The target is a gamma-glutamylcyclotransferase AIG2-like domain-containing protein from Microbacterium: MADSGENLVFSYGTLLDADVQRAVFGRALDGDDDVLVGYTIDYIDVPDPRVFELSGKSVHPIIRPTASPLDKVVGKVLTLTDEELEAGDDYELSMYRRASVTLASGRTAWVYISTPEGDLRDSAD

The starting binder is a 119-residue nanobody: EVQLVESGGGLVQPGGSLTLSCAASGSTSGIFFTAWYRQAPGKKRELVAGIYVSGVTAYMDSVKGRFTISRDNAKNSVYLQMNSLRAEDTAVYYCAAERVSNLESSEYWGQGTLVTVSS

In silico complex, binder last:
């Protein structure tokens, strides 16, 4: 069976905004409500003065896995074409990568999560 | 609107067992998580166990190994099997459901059912 090129992406941030969707994907998207279990959403300060000067922002969203099945993140599943998935990857910057997860509904979807850059810095020591 | 009705509470001896039921009716579409909470006199309400629509379960440490949560989709019902009951399990047990719609989570509560563990 040929794949239609449809990709499920669980989104919890600005990719849910219709104006952002139009800018990134070229269209507004309806999504299906869903929940990512075993993760919590948090915000981190980025202490690098050069990042603050360029962005005007010091607080960035992050989700991270937890040991608790009671932790959850509410969001929506977006159905994206292959081209739209590439655009979404470009939008989410290098700070995030796609990982495959199973949502509370039982659906399998991509989600953008933080990279383990802290581990890489320790290794490069 | 979601209505939750608990049943199955009662008086039971220490070491005994009891099964609580939570029947959901109304706009049950979008319920993704149903859980049991309990509140003893003079104490804060605490989460006991929860179950996701996918079937994934979660338990707080205090009841792990003694309580089992399950669901019956055909009856729109969630059950809490309580084994090896202790006096400290005495409380009013509440069923709560979380429903998501348009990125907003709403929480619905039942009236509660009393469980008394006493000799």

The target site combines strand residues, including Asp33, Val35, Val37, Lys72 and Val74 to Lys76, with helical Leu16 and loops carrying Pro69, Leu70, Ala104 and Ser105. The nanobody's CDR1 loop lies over Val35 and Lys72, CDR2 reaches both target loops, and CDR3 runs past Asp33. Numbering is sequential along each chain and follows no antibody scheme.

All structures and outcomes here are computed predictions, not measurements. Each round makes replacements in the best binder so far, called the template.

## Round 1

Relative to the template, is Phe32Pro/Ser54Ala predicted to bind more tightly or loosely?

More loosely. In CDR1, Phe32 rests against target Val35 and Lys72, while Ser54 in CDR2 hydrogen-bonds to the backbone of target Ala104. The variant cannot be placed reliably, so any cost of losing the aromatic ring or the hydroxyl is an inference.

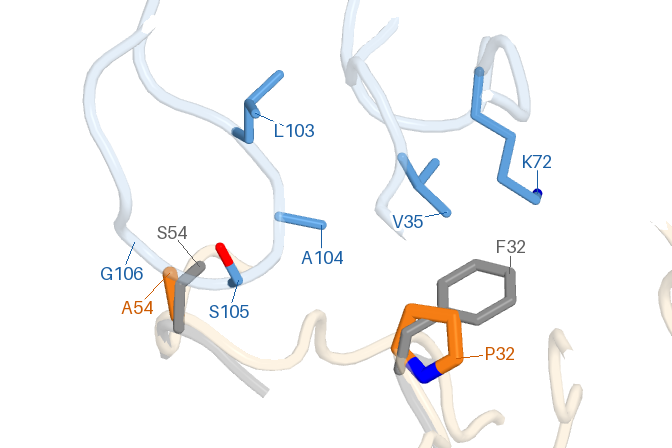
Phe32Pro/Ser54Ala near target Val35, Lys72 and Ala104, with old side chains gray, new ones orange and target residues blue. In every panel, a dashed line is a polar contact in that particular model; a bond that most other predictions lack is treated as absent in the text.

## Round 2

Does Glu98Arg/Ser101Tyr/Leu103Phe hold the target as well as before?

No, its predicted hold is weaker, and its position is uncertain. In the template's CDR3, Glu98 forms a salt bridge with target Lys72, Ser101 grazes target Asp33, and Leu103 nestles against target Leu16, Gly75 and Lys76. Arginine may repel the lysine, and a rigid ring may not fit the leucine's space.

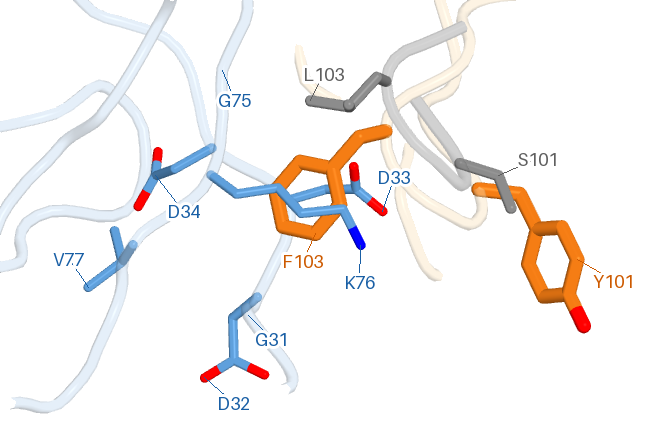
Ser101Tyr/Leu103Phe near target Asp33, Gly75 and Lys76.

## Round 3

Does Tyr52Phe/Glu98Arg/Val100Trp/Ser101Met leave the target bound more firmly?

No, less firmly by prediction, with no dependable arrangement. Tyr52 in CDR2 hydrogen-bonds to the backbone of target Pro69, and phenylalanine lacks its hydroxyl. The charge reversal facing target Lys72 recurs, while larger side chains at binder positions 100 and 101 could crowd target Asp33.

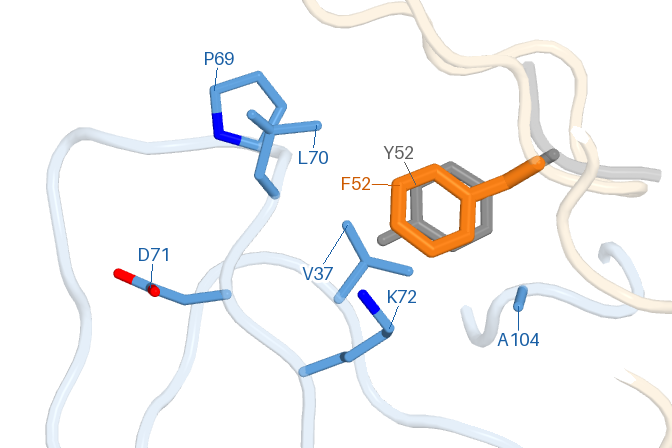
Tyr52Phe near target Val37, Pro69 and Lys72.

## Round 4

Is predicted binding impaired by Thr57Ser/Asn102Phe?

Yes, so the starting design remains the template. Thr57 in CDR2 only brushes target Pro69, whereas Asn102 in CDR3 makes a backbone hydrogen bond with target Asp33. A bulky ring might displace that backbone, though the modelled complex is too uncertain to confirm this.

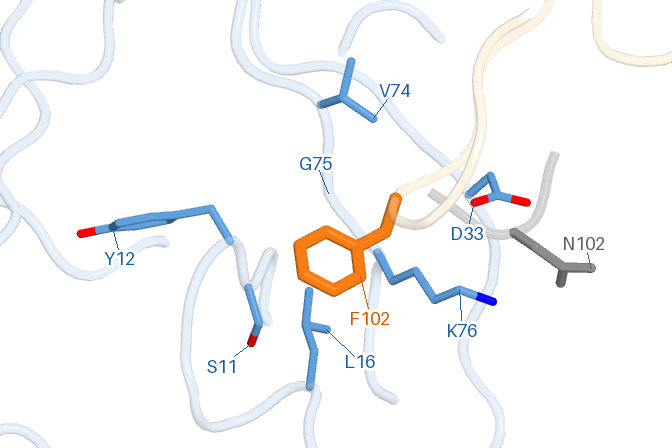
Asn102Phe near target Leu16, Asp33 and Lys76.

## Round 5

What does Ala58Trp/Ser101Arg do to the interaction?

It tightens the predicted interaction, and the variant becomes the template. In CDR2, Ala58 touches target Pro69 and Leu70, while Trp58 leans on Pro69 alone. Arg101, like serine, only skims target Asp33, and binder Glu98 gains packing against target Lys72. An indole offers a broad face to a proline ring, which may help, but neither replacement is tested alone.

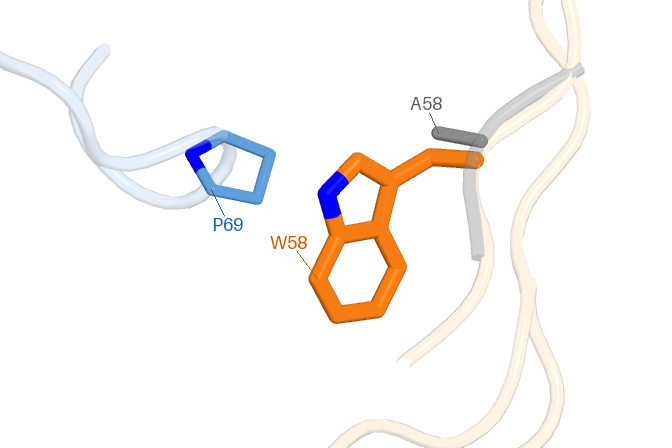
Ala58Trp beside target Pro69.

## Round 6

Is Phe32Ser/Tyr52Val a tighter or looser binder than the template?

Far looser in the prediction, with no trustworthy placement. The template's Phe32 covers target Val35, Lys72 and Ala104, and its Tyr52 meets target Val37. Exchanging both rings for small side chains probably leaves this largely nonpolar surface poorly covered.

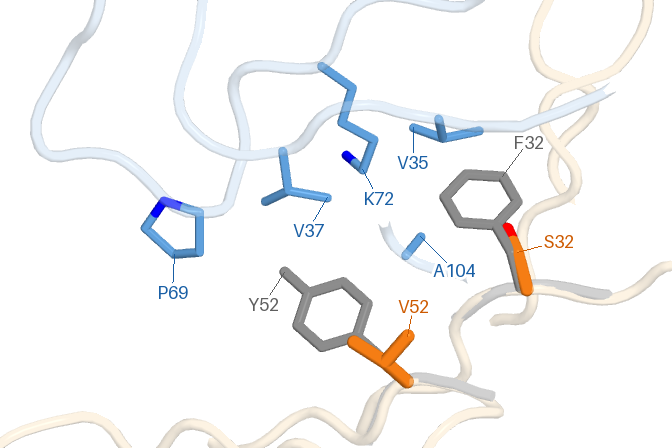
Phe32Ser/Tyr52Val near target Val35, Val37 and Lys72.

## Round 7

Does Phe32Val/Val100Arg/Asn102Lys hold on as well as the template?

No, it is expected to hold on far less well. Valine has less reach than Phe32, and Val100 in CDR3 normally sits against target Asp33 and Val35. Positive charges might seem suited to Asp33, but the template engages it through packing and a backbone hydrogen bond from Asn102. Long charged side chains may disturb both, although their placement is unresolved.

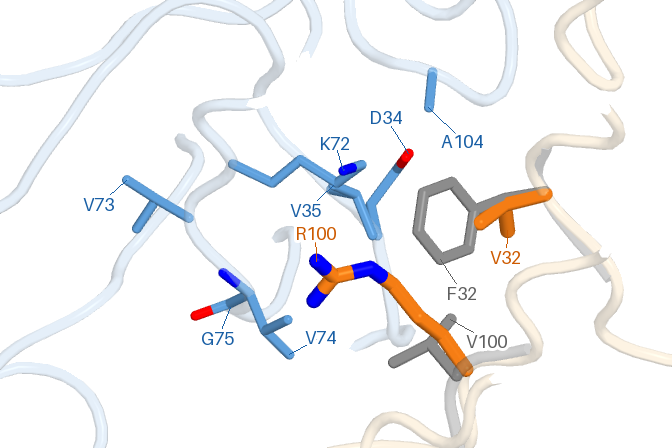
Phe32Val/Val100Arg near target Val35, Lys72 and Val74.

## Round 8

Would Val100Arg/Leu103Asn grip the target more firmly?

No, the computed grip is much weaker, and no reliable complex emerges. Binder Leu103 lies among target Leu16, Val74, Gly75 and Lys76. Asparagine is similar in size but polar, so it probably suits this patch poorly. Arginine again removes the compact valine beside target Val35 and may share the blame.

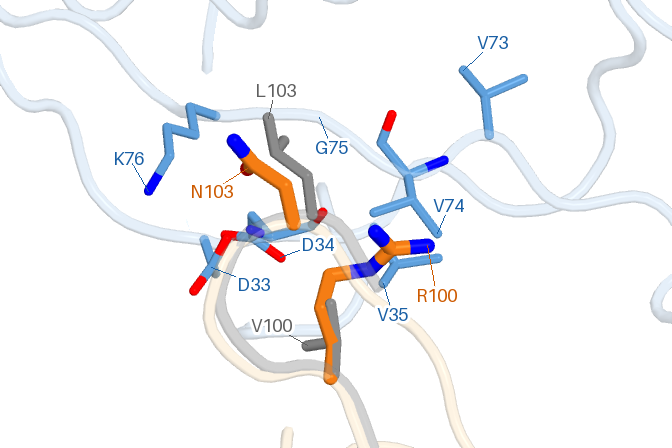
Val100Arg/Leu103Asn near target Asp33, Val35 and Gly75.

## Round 9

Does Trp58Ala/Glu104Asp impair binding?

Yes, predicted binding suffers. Ala58 still touches target Pro69, but Asp104 in CDR3 loses glutamate's faint contact with target Val74. Binder Phe32, Glu98 and Val100 lose packing against target Ala104, Lys72 and Val35, respectively, while binder Asn102 gains a hydrogen bond to target Lys76. Together with round 5, this suggests that tryptophan helps seat the wider interface.

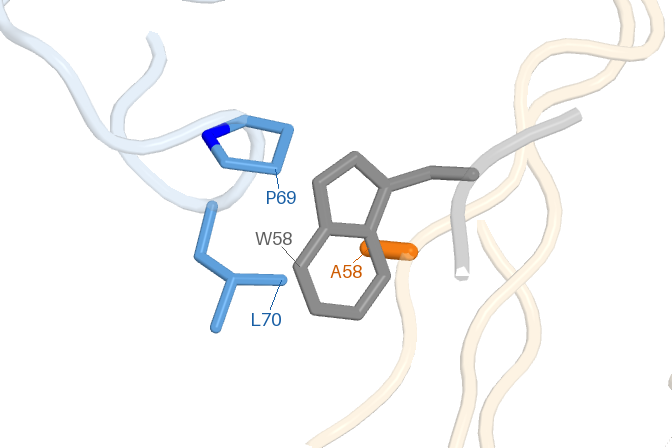
Trp58Ala beside target Pro69 and Leu70.

## Round 10

How does Tyr52Leu/Val53Met/Arg99Lys/Glu104Phe affect the interaction?

It strengthens the modelled interaction, and all four replacements enter the template. Leu52 keeps tyrosine's contact with target Val37 and adds target Ala104, while Met53, like valine, rests on target Ser105. In CDR3, neither Lys99 nor Phe104 touches the target consistently. Better nonpolar coverage by CDR2 is plausible, but the contacts explain the gain only partly.

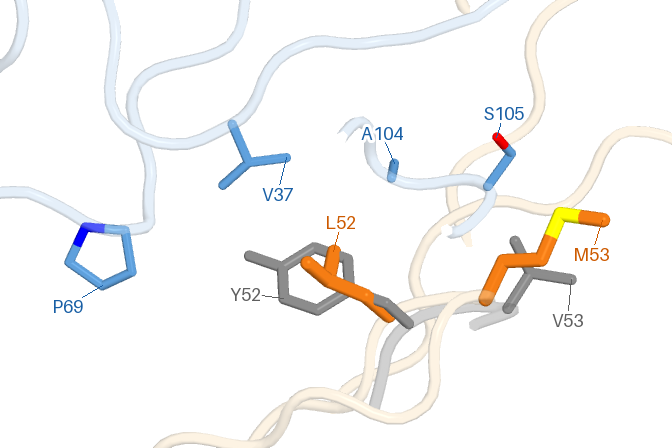
Tyr52Leu/Val53Met near target Val37, Ala104 and Ser105.

## Round 11

Does Phe32Pro/Trp58Ala/Val100Ile/Arg101Gln bind more tightly or loosely than the template?

Much more loosely, as predicted, and its position is unclear. It removes the aromatic rings lying against target Val35 and Pro69, and proline may also distort CDR1. The CDR3 replacements near target Asp33 look milder, but their share cannot be separated.

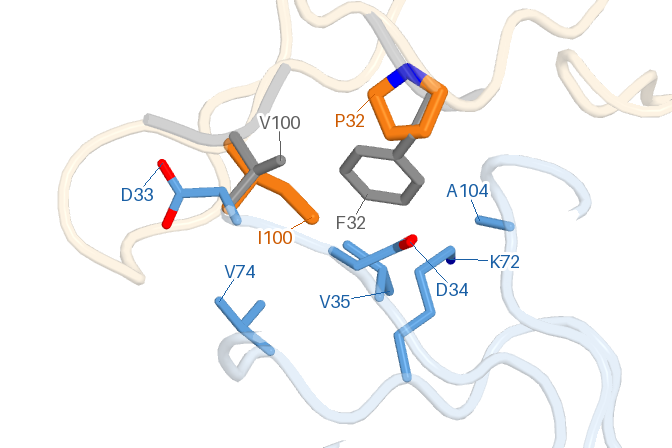
Phe32Pro/Val100Ile near target Asp33, Val35 and Lys72.

## Round 12

With Phe32Trp/Phe33Glu, does the binder hold on as well as before?

No, its predicted hold is far weaker, without a convincing arrangement. Both CDR1 phenylalanines touch target Lys72. Glutamate could in principle pair with that lysine, but it gives up a ring suited to the lysine's hydrocarbon stem. Tryptophan may also be too large for Phe32's space.

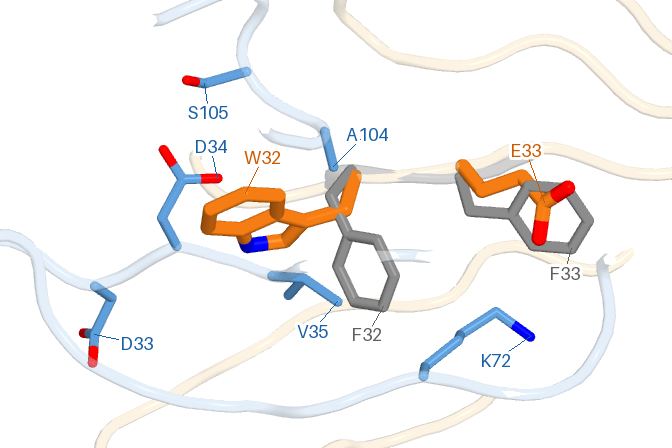
Phe32Trp/Phe33Glu near target Val35, Lys72 and Ala104.

## Round 13

Is the target bound more firmly after Ser54Gly/Glu98Asp/Leu103Ile/Ser105Gly?

No, far less firmly in the computation, which leaves the geometry unsettled. Aspartate may be too short for Glu98's salt bridge to target Lys72, and isoleucine's earlier branch may fit poorly beside target Gly75. The glycines could loosen CDR2 at its hydrogen bond with target Ala104, and CDR3 near target Val74.

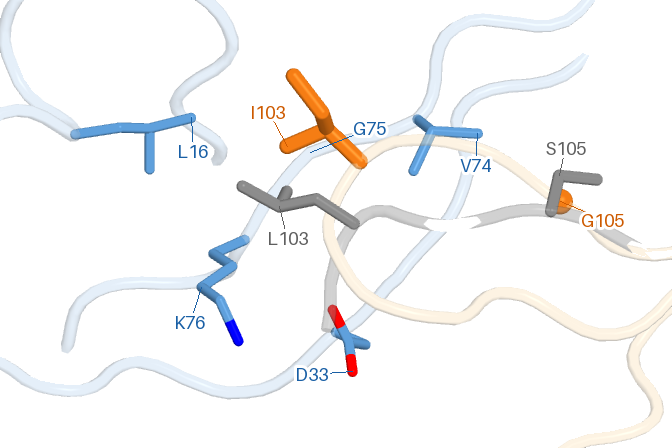
Leu103Ile/Ser105Gly near target Leu16, Val74 and Gly75.

## Round 14

Is binding harmed by Phe32Tyr/Met53Ile/Ser54Phe/Arg101Tyr?

Yes, it is predicted to weaken. Tyr32 keeps phenylalanine's partners, and Tyr101 remains marginal at target Asp33. Ile53, however, only grazes the loop that methionine rests on. Phe54 lies against target Ser105 and Gly106 but loses the backbone hydrogen bond to target Ala104, so the cost plausibly arises in CDR2.

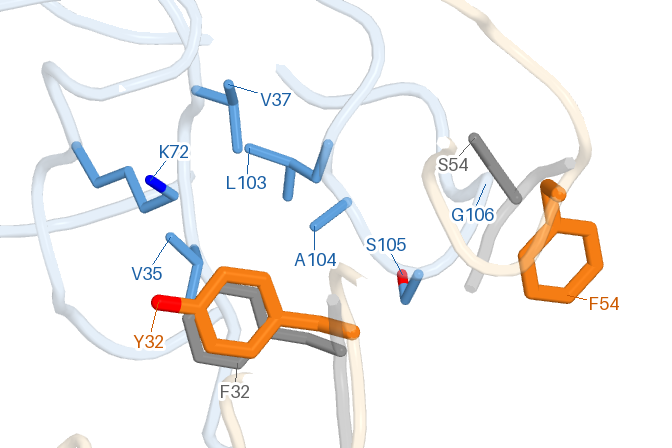
Phe32Tyr/Ser54Phe near target Val35, Ala104, Ser105 and Gly106.

## Round 15

What does Leu52Tyr/Met53Val/Ser105Val do to the interaction?

It tightens the predicted interaction and becomes the template. Tyr52 keeps leucine's contacts with target Val37 and Ala104, adds target Lys72 and hydrogen-bonds to the backbone of target Pro69. Val53 still meets target Ser105, and binder Val105, like serine, only brushes target Val74.

Binder Ser54 and Trp58 gain packing against target Ala104 and Leu70, while binder Glu98 and Val100 lose theirs against target Lys72 and Val35. Positions 52 and 53 change in the opposite direction in round 10, also with a gain, so the accompanying replacements may matter.

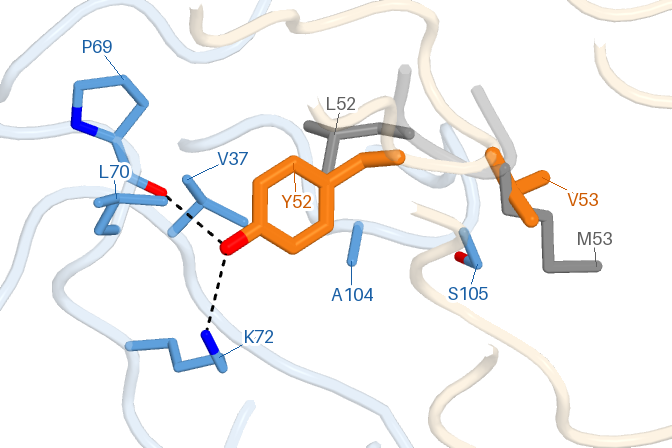
Leu52Tyr/Met53Val near target Val37, Pro69, Lys72 and Ser105.

## What the target wants

The best design overall comes from round 15: EVQLVESGGGLVQPGGSLTLSCAASGSTSGIFFTAWYRQAPGKKRELVAGIYVSGVTWYMDSVKGRFTISRDNAKNSVYLQMNSLRAEDTAVYYCAAEKVRNLFVSEYWGQGTLVTVSS

It differs from the start by Ala58Trp/Arg99Lys/Ser101Arg/Glu104Phe/Ser105Val and is predicted to bind far better, with a confidently modelled interface.

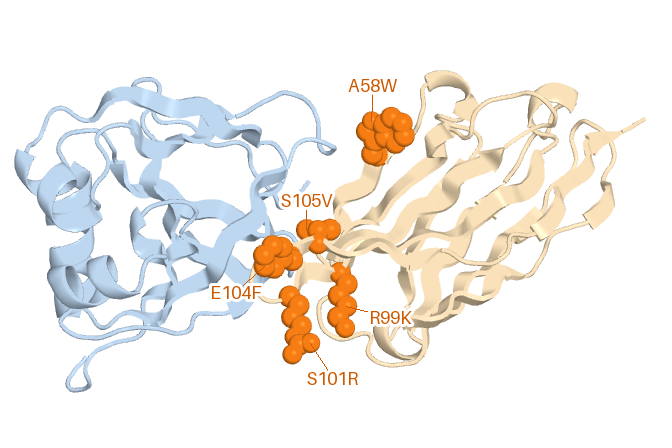
The whole final complex, with the target pale blue, the binder pale orange and side chains that differ from the start as orange spheres.

The predictions favor nonpolar coverage secured by backbone hydrogen bonds. On the binder, that means phenylalanine at 32 over target Val35, Lys72 and Ala104, and tyrosine at 52 over target Val37, though leucine also serves there. Tryptophan at 58 suits the target's Pro69 and Leu70 loop, helped by the binder's framework Leu47. Valine or methionine at 53 and a small serine at 54 fit the loop around target Ala104. In CDR3, compact Val100, Asn102 and Leu103 follow target Asp33, with the leucine reaching target Leu16 and Val74 to Lys76.

The predictions disfavor variants that shrink binder positions 32 or 58, put charge at 33 or 100, reverse or shorten Glu98, or replace Ser54, Asn102 or Leu103. Extra bulk at 32 also appears only in variants predicted to bind less well. Because every round combines replacements, these preferences are inferred from groups of changes.